# Designing a minibinder against a Bacillaceae group-specific protein

Target sequence: MKPQTKERAEIIYSMLGQIIQKESASENELNRLTEICQLLKEDVEVGEKTSGVLDDLCEFGEKALQLNSDKQREEFIQQENRKLEEYYEHFKILLEGK

Starting minibinder: SEEDADQRQTERNILDALEAGDRERFYRLAFISLAFYYFEAYRYARNPDASPEEREAWLNYFLRHLEFVEAALRRAQ

Predicted structure:
Amino acid sequence: MKPQTKERAEIIYSMLGQIIQKESASENELNRLTEICQLLKEDVEVGEKTSGVLDDLCEFGEKALQLNSDKQREEFIQQENRKLEEYYEHFKILLEGK
Amino acid sequence: SEEDADQRQTERNILDALEAGDRERFYRLAFISLAFYYFEAYRYARNPDASPEEREAWLNYFLRHLEFVEAALRRAQ
């Protein structure tokens, strides 16, 4: 994995971990997550499976950003916990497997 | 700090799950948060651009969290 590709994957893994353990995310955190996911989707080293996870993460971020309050976002994040954990595991395997 | 506040929120979430008897949420939060703090401490330790202060801070966040999760796991038995 090229250094920039790995760095972006590491940032996503870190941000996912924070969101999952806090069960919350600020609008700034969600915007940054979706921005980095879009950048990684354009990387030629990203396979179909990872591209699909990145699509799902962008959709998650956009849905969370459409909510009107921090409480609604926290509830949405808690409802999505199992999906978020699946994405987290995907990036763990990606970073370990190279 | 913002990082300390995030860690305190994580601790609260873990304890809330424990007190509610929500075993799936409890173990998910406990082990994902351990993985997160391990990864951050490792990442900062190996980053040539990280300051000694940053490396020490993230090592301490991990060590503190490890101690917290151990106590929570013992309480959950």

Every structure and binding outcome described here is computed, and none comes from an experiment.

## Asn13Lys

The starting design is the first parent, the design against which a mutant is compared. Its Asn13, in helix 1, hydrogen-bonds to the backbone of target Gln21 and Lys22.

With lysine here, predicted binding is much weaker. Lys13 lies against target Lys22 and Glu23 and forms a salt bridge with Glu74, but the backbone hydrogen bonds disappear. A short amide seems to suit this site better than a long, flexible cation.

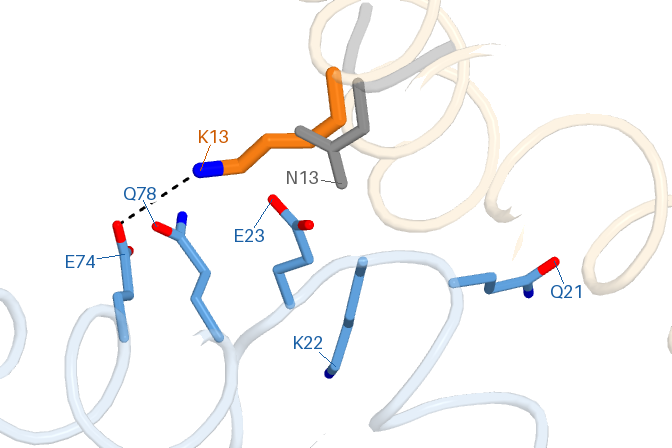
Binder Asn13Lys near target Gln21, Lys22, Glu23 and Glu74, with the old side chain gray, the new one orange and target residues blue. These views use one predicted model apiece and draw its polar contacts as dashes; the text follows the consensus of the predictions, so the two can differ.

## Arg28Lys

Binder Arg28, in helix 2, rests against target Asn81 and Glu85, close to the like charge of Arg82.

Lysine is expected to reduce affinity. It makes a salt bridge with Glu85 but leaves Asn81, and binder Glu24 loses its salt bridge to target Arg82. Arginine's broad guanidinium group may matter for the surface it covers, beyond its charge.

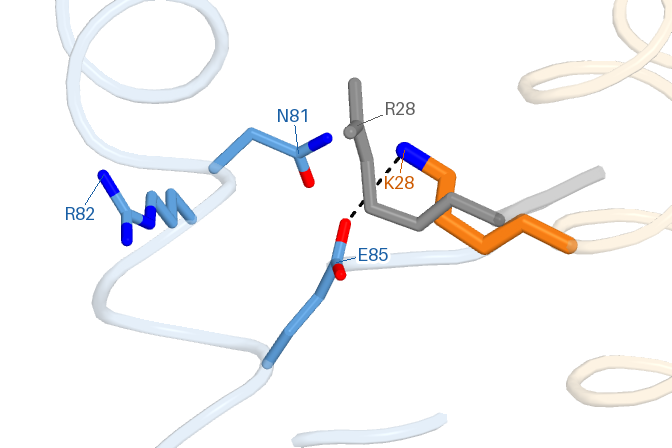
Binder Arg28Lys beside target Asn81, Arg82 and Glu85.

## Thr10Lys

Thr10, in binder helix 1, sits against target Gln21.

Predicted binding is far weaker for the lysine mutant, and the model cannot place it reliably on the target. A long side chain may crowd Gln21 or bring positive charge too near target Lys22, though there are no dependable contacts to confirm either idea.

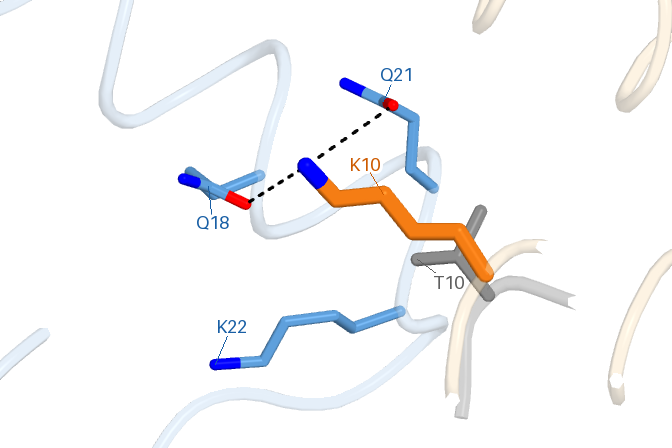
Binder Thr10Lys with target Gln18, Gln21 and Lys22.

## Ser33Asn

Binder Ser33 touches the same target residue, Gln21, from helix 2.

Asparagine is expected to reduce affinity sharply, and no trustworthy complex emerges. Several binder side chains surround Gln21, so there may be little room for anything larger than serine.

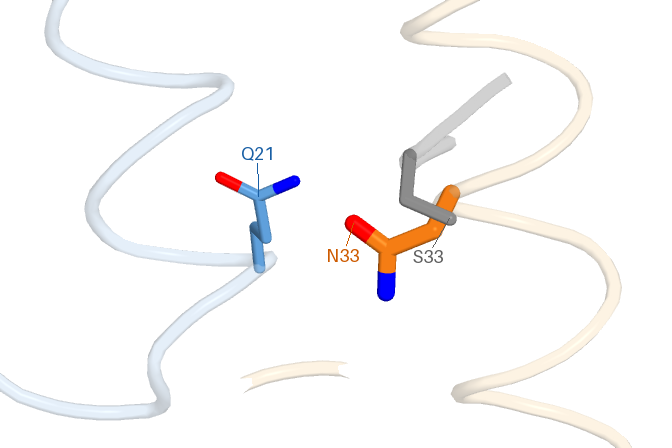
Binder Ser33Asn next to target Gln21.

## Arg25Leu

In helix 2, binder Arg25 forms a salt bridge with Glu23, a loop residue of the target.

Leucine makes predicted binding much weaker and leaves the binder's placement uncertain. A hydrocarbon side chain cannot pair with a carboxylate, so the missing salt bridge is the likely cause.

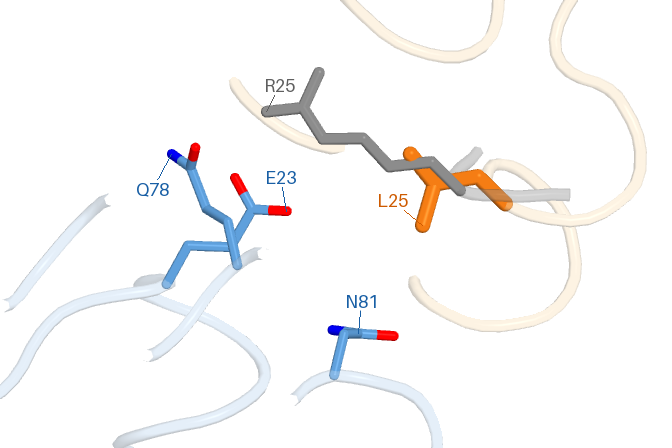
Binder Arg25Leu with target Glu23, Gln78 and Asn81.

## Glu40Gln

Further along helix 2, binder Glu40 hydrogen-bonds to target Ser14.

Predicted binding is stronger with glutamine, and this mutant becomes the parent. Gln40 keeps the bond to Ser14. Elsewhere, binder Arg28 gains a salt bridge with target Glu85, and binder Ala35 meets target Tyr88. A neutral amide probably costs less to draw out of water than a carboxylate, and it avoids placing negative charge a helical turn from target Glu10.

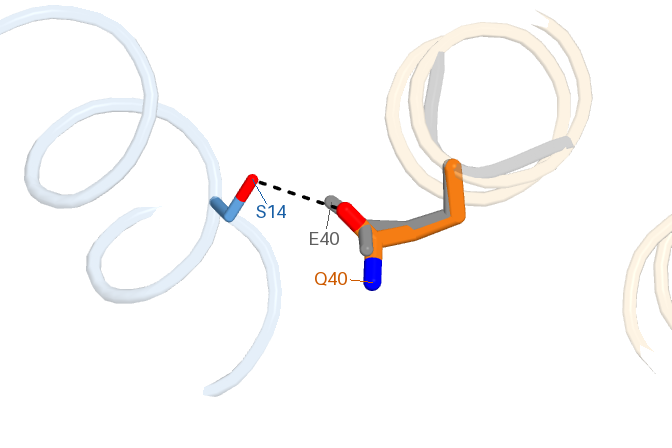
Binder Glu40Gln beside target Ser14.

## Phe39Leu

The ring of binder Phe39, in helix 2, lies against target Glu10 and Tyr13.

The leucine substitution is expected to reduce affinity greatly. Leu39 still touches Tyr13 but no longer Glu10, and the contacts from binder Arg28 to Asn81 and Ala35 to Tyr88 go too. Leucine is hydrophobic, but apparently lacks the breadth to span this patch.

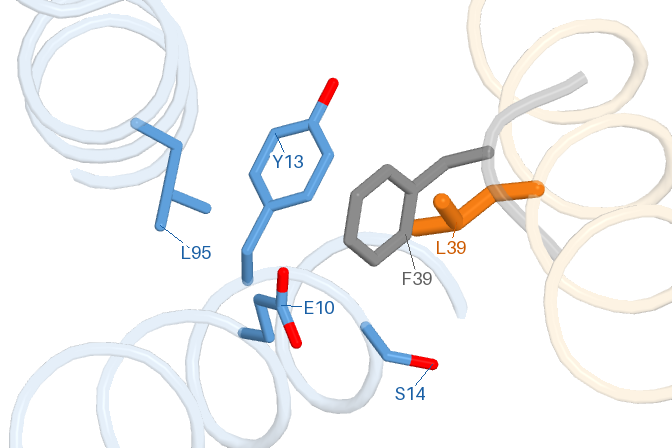
Binder Phe39Leu with target Glu10, Tyr13, Ser14 and Leu95.

## Arg25Gly

This substitution removes the side chain of binder Arg25, the salt-bridge partner of target Glu23.

Predicted binding is far weaker, with no reliable docking arrangement. As with leucine, the charge pair cannot form, and glycine's flexibility may also loosen helix 2.

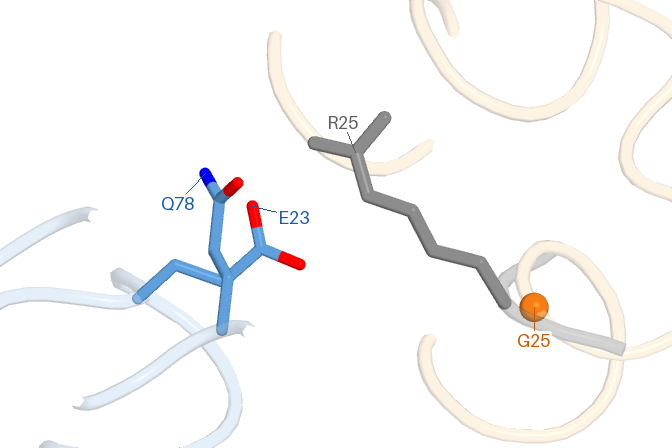
Binder Arg25Gly, overlaid on the parent's pose, with target Glu23 and Gln78.

## Phe39Met

Methionine offers a flexible, nonpolar chain in place of binder Phe39, which spans target Glu10 and Tyr13.

The mutant's predicted binding is much weaker. Met39 retains only Tyr13. Binder Arg43 gains a salt bridge with Glu10, while Asp6 loses its hydrogen bond to target Gln18 and Ala35 parts from Tyr88. A thin chain seems a poor stand-in for a flat, rigid ring.

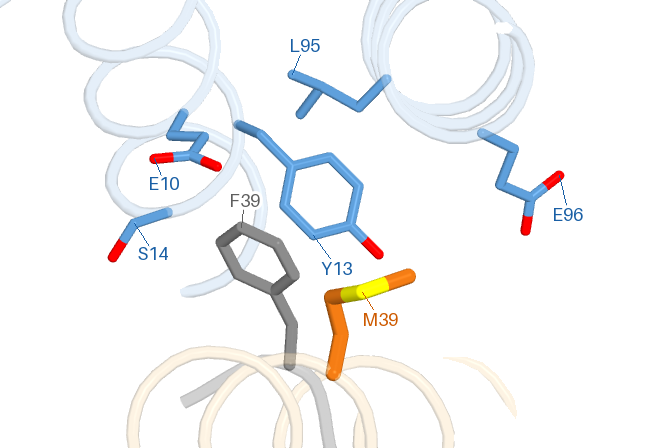
Binder Phe39Met with target Glu10, Tyr13, Ser14, Leu95 and Glu96.

## Arg25Tyr

Here a large, polar aromatic residue replaces binder Arg25 opposite target Glu23.

A steep reduction in affinity is expected. Tyr25 hydrogen-bonds to target Glu23 and Asn81, but neighboring binder Leu29 shifts from Gln21 and Glu23 toward Ile20, and Arg28 loses Asn81. Neutral hydrogen bonds apparently cannot make up for the charge pair and the disturbed packing.

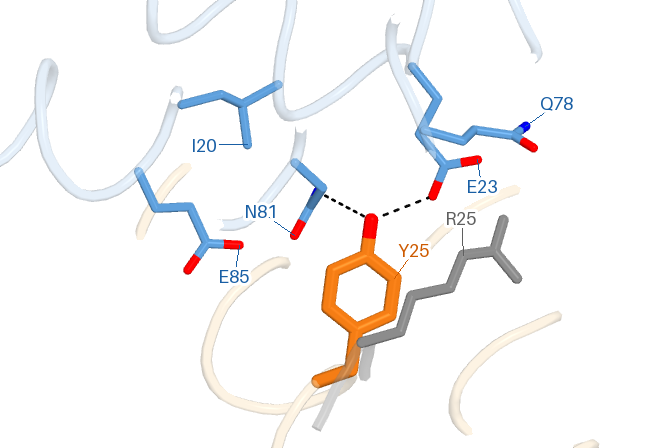
Binder Arg25Tyr with target Ile20, Glu23, Gln78, Asn81 and Glu85.

## Phe39Tyr

Tyrosine adds a hydroxyl to binder Phe39, the ring that contacts target Glu10 and Tyr13.

Predicted binding is much weaker. Tyr39 stays against Tyr13 but exchanges its packing with Glu10 for a hydrogen bond. Binder Arg28 loses its salt bridge to Glu85, and Ala35 loses Tyr88. Aromatic character alone seems insufficient: accommodating the hydroxyl may shift the helix. Like leucine and methionine, tyrosine fails to preserve the close fit against Glu10.

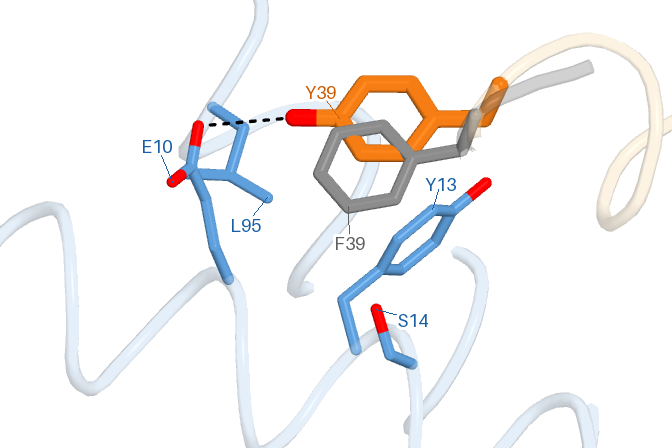
Binder Phe39Tyr with target Glu10, Tyr13, Ser14 and Leu95.

## Tyr37Leu

Binder Tyr37, in helix 2, only grazes target Gln21.

Leucine is expected to reduce affinity. It makes no persistent target contact, although binder Gln7 gains a hydrogen bond to Gln21 and Thr10 gains one to that residue's backbone. These contacts do not readily explain the decline.

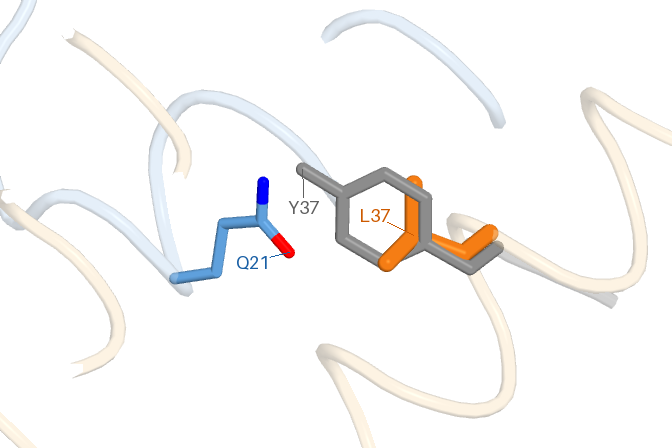
Binder Tyr37Leu near target Gln21.

## Leu29Asn

Leu29, in binder helix 2, nestles against target Gln21 and Glu23.

With asparagine, predicted binding is far weaker. Asn29 hydrogen-bonds to Glu23 but gives up leucine's packing, and binder Gln9 loses touch with target Lys22. Polar residues such as glutamine and glutamate have nonpolar stems, and a hydrophobic partner probably covers these better than an amide does.

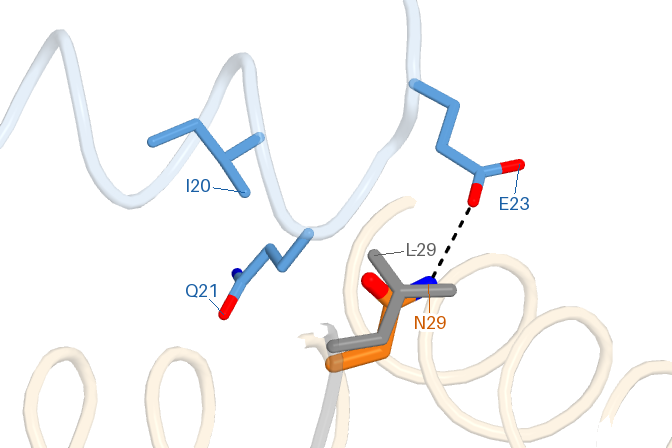
Binder Leu29Asn with target Ile20, Gln21 and Glu23.

## Ile32Val

Binder Ile32, in helix 2, contacts target Ile20, Glu85 and Tyr88. Valine has the same branching with one carbon fewer.

The substitution is expected to enhance affinity, so Glu40Gln/Ile32Val becomes the parent. Val32 keeps those partners and adds target Gly17. Binder Arg28 now reaches Ile20, while Gln9 leaves Lys22. A smaller residue gaining a contact suggests that the helix settles closer to the target, where glycine's lack of a side chain leaves room.

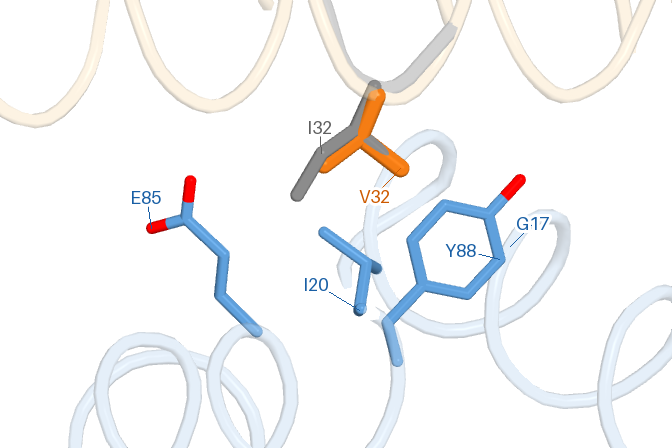
Binder Ile32Val among target Gly17, Ile20, Glu85 and Tyr88.

## Arg28Tyr

In this parent, binder Arg28 lies along target Ile20, Asn81 and Glu85, still near Arg82.

Tyrosine gives much weaker predicted binding. It keeps Ile20 and Glu85 but, like lysine, misses Asn81. Binder Val32 also loses Ile20, and Leu29 loses Glu23. Arginine's combination of reach and flexibility seems to be worth its closeness to another positive charge.

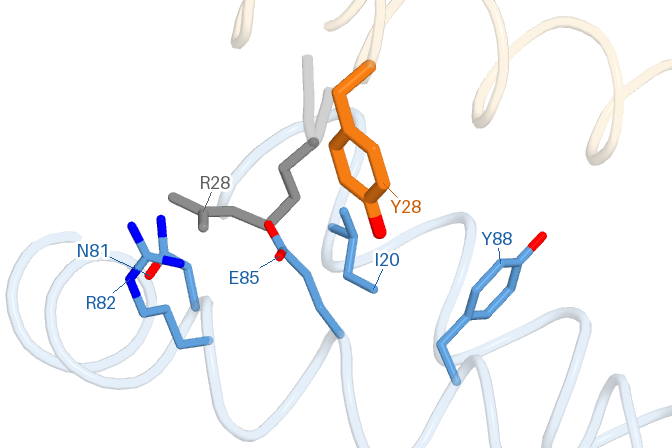
Binder Arg28Tyr with target Ile20, Asn81, Arg82, Glu85 and Tyr88.

## Arg25Gln

Glutamine puts a fairly long, neutral, polar side chain where binder Arg25 pairs with target Glu23.

Affinity is expected to fall sharply, and the model finds no convincing bound arrangement. Leucine, glycine, tyrosine and glutamine differ widely in size and polarity, yet none carries a positive charge. That shared absence points to the salt bridge as the important feature.

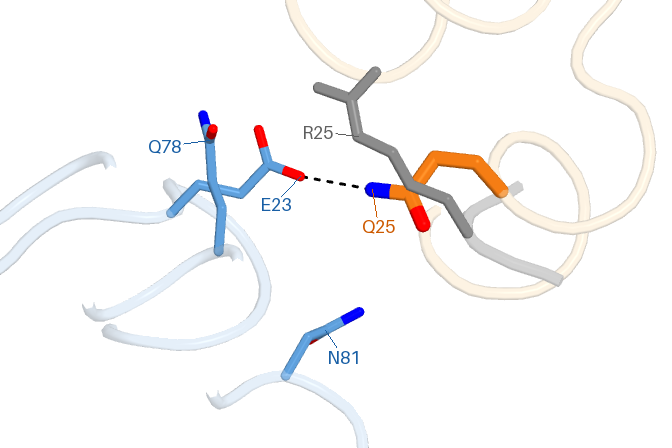
Binder Arg25Gln with target Glu23, Gln78 and Asn81.

## Leu29Gly

Glycine strips away the side chain with which binder Leu29 covers target Gln21 and Glu23.

Predicted binding becomes far weaker, and the binder's position is unresolved. Together with the asparagine mutant, this suggests a need for nonpolar bulk here. Both replacements also favor a helix less than leucine does.

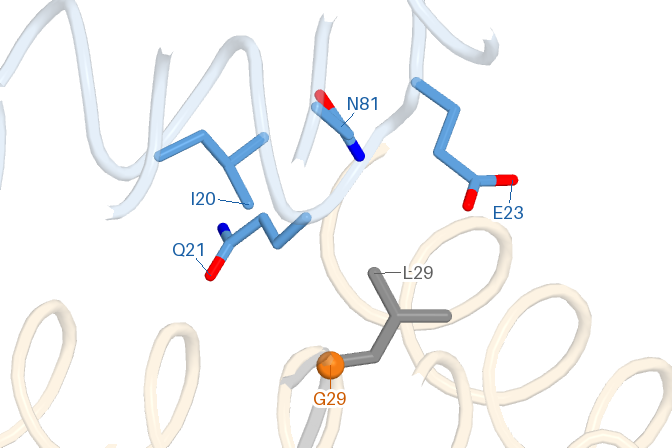
Binder Leu29Gly, superimposed on the parent's pose, with target Ile20, Gln21, Glu23 and Asn81.

## Asp6Glu

Binder Asp6, in helix 1, touches target Gln18 and Lys22, with a hydrogen bond to the first and a salt bridge to the second.

Predicted binding is essentially unchanged, and the parent is retained. Glu6 preserves both polar interactions, though it no longer rests against Gln18 and comes near the like charge of target Glu29. The carboxylate appears to matter more than the length of its tether.

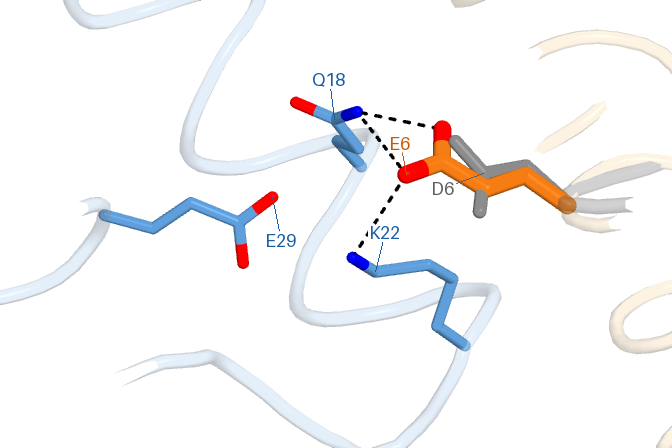
Binder Asp6Glu with target Gln18, Lys22 and Glu29.

## Phe39Glu

This substitution puts an acid in place of binder Phe39, against target Glu10 and Tyr13.

Glutamate is expected to reduce affinity severely. Glu39 hydrogen-bonds to Tyr13, but the ring's packing is gone. Binder Arg28 leaves target Ile20 and Asn81 for a salt bridge with Glu23, and Asp6 loses its hydrogen bond to Gln18. The lost fit against Glu10, common to every replacement here, is the likely cause, perhaps compounded by charge repulsion.

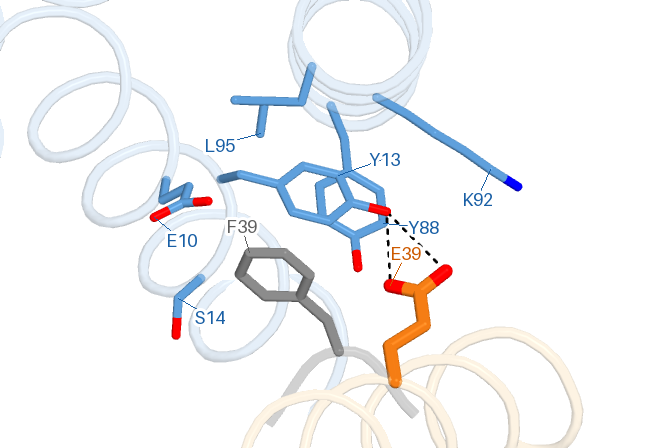
Binder Phe39Glu with target Glu10, Tyr13, Ser14, Tyr88, Lys92 and Leu95.

## The final design

The best design overall is Glu40Gln/Ile32Val. Its interface is modelled with confidence, and its predicted binding is much stronger than that of the starting design.

Final sequence: SEEDADQRQTERNILDALEAGDRERFYRLAFVSLAFYYFQAYRYARNPDASPEEREAWLNYFLRHLEFVEAALRRAQ

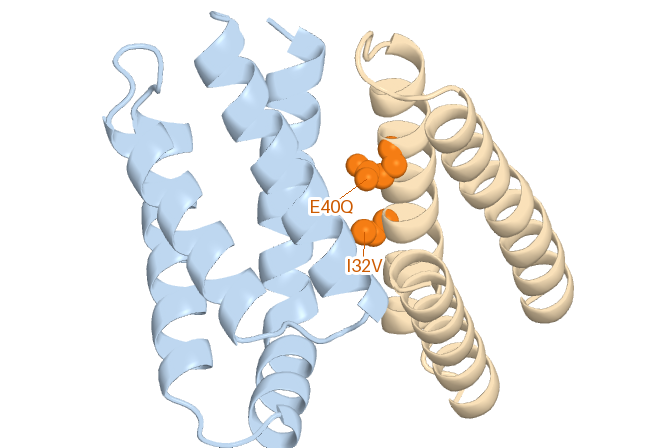
The final complex, with the target pale blue, the binder pale orange and the substituted side chains, Val32 and Gln40, as orange spheres.

## What this target wants from a binder

The predictions favor a helix fitted closely along the target surface from Glu10 to Glu23 and against Asn81, Glu85 and Tyr88. Binder helix 2 carries most of this interface. Its nonpolar contacts call for particular shapes: phenylalanine at 39 across target Glu10 and Tyr13, compact valine at 32 beside Gly17 and Ile20, and leucine at 29 over Gln21 and Glu23. Binder Phe36 also covers target Ser14, Gly17, Gln18 and Gln21, but its contribution is untested.

Among the binder's polar positions, the predictions favor arginine at 25 to pair with target Glu23, arginine at 28 to reach Asn81 and Glu85, and neutral glutamine at 40 for Ser14. In helix 1, Asn13 suits the target backbone at Gln21 and Lys22, and either acid serves at position 6 opposite Lys22.

They argue against enlarging binder Thr10 or Ser33 beside target Gln21, removing the charge at 25, or replacing the peripheral Tyr37 with leucine. Above all, they disfavor trading close packing for an extra polar bond: Tyr39, Glu39, Asn29 and Lys28 each form a new hydrogen bond or salt bridge, and each is expected to reduce affinity.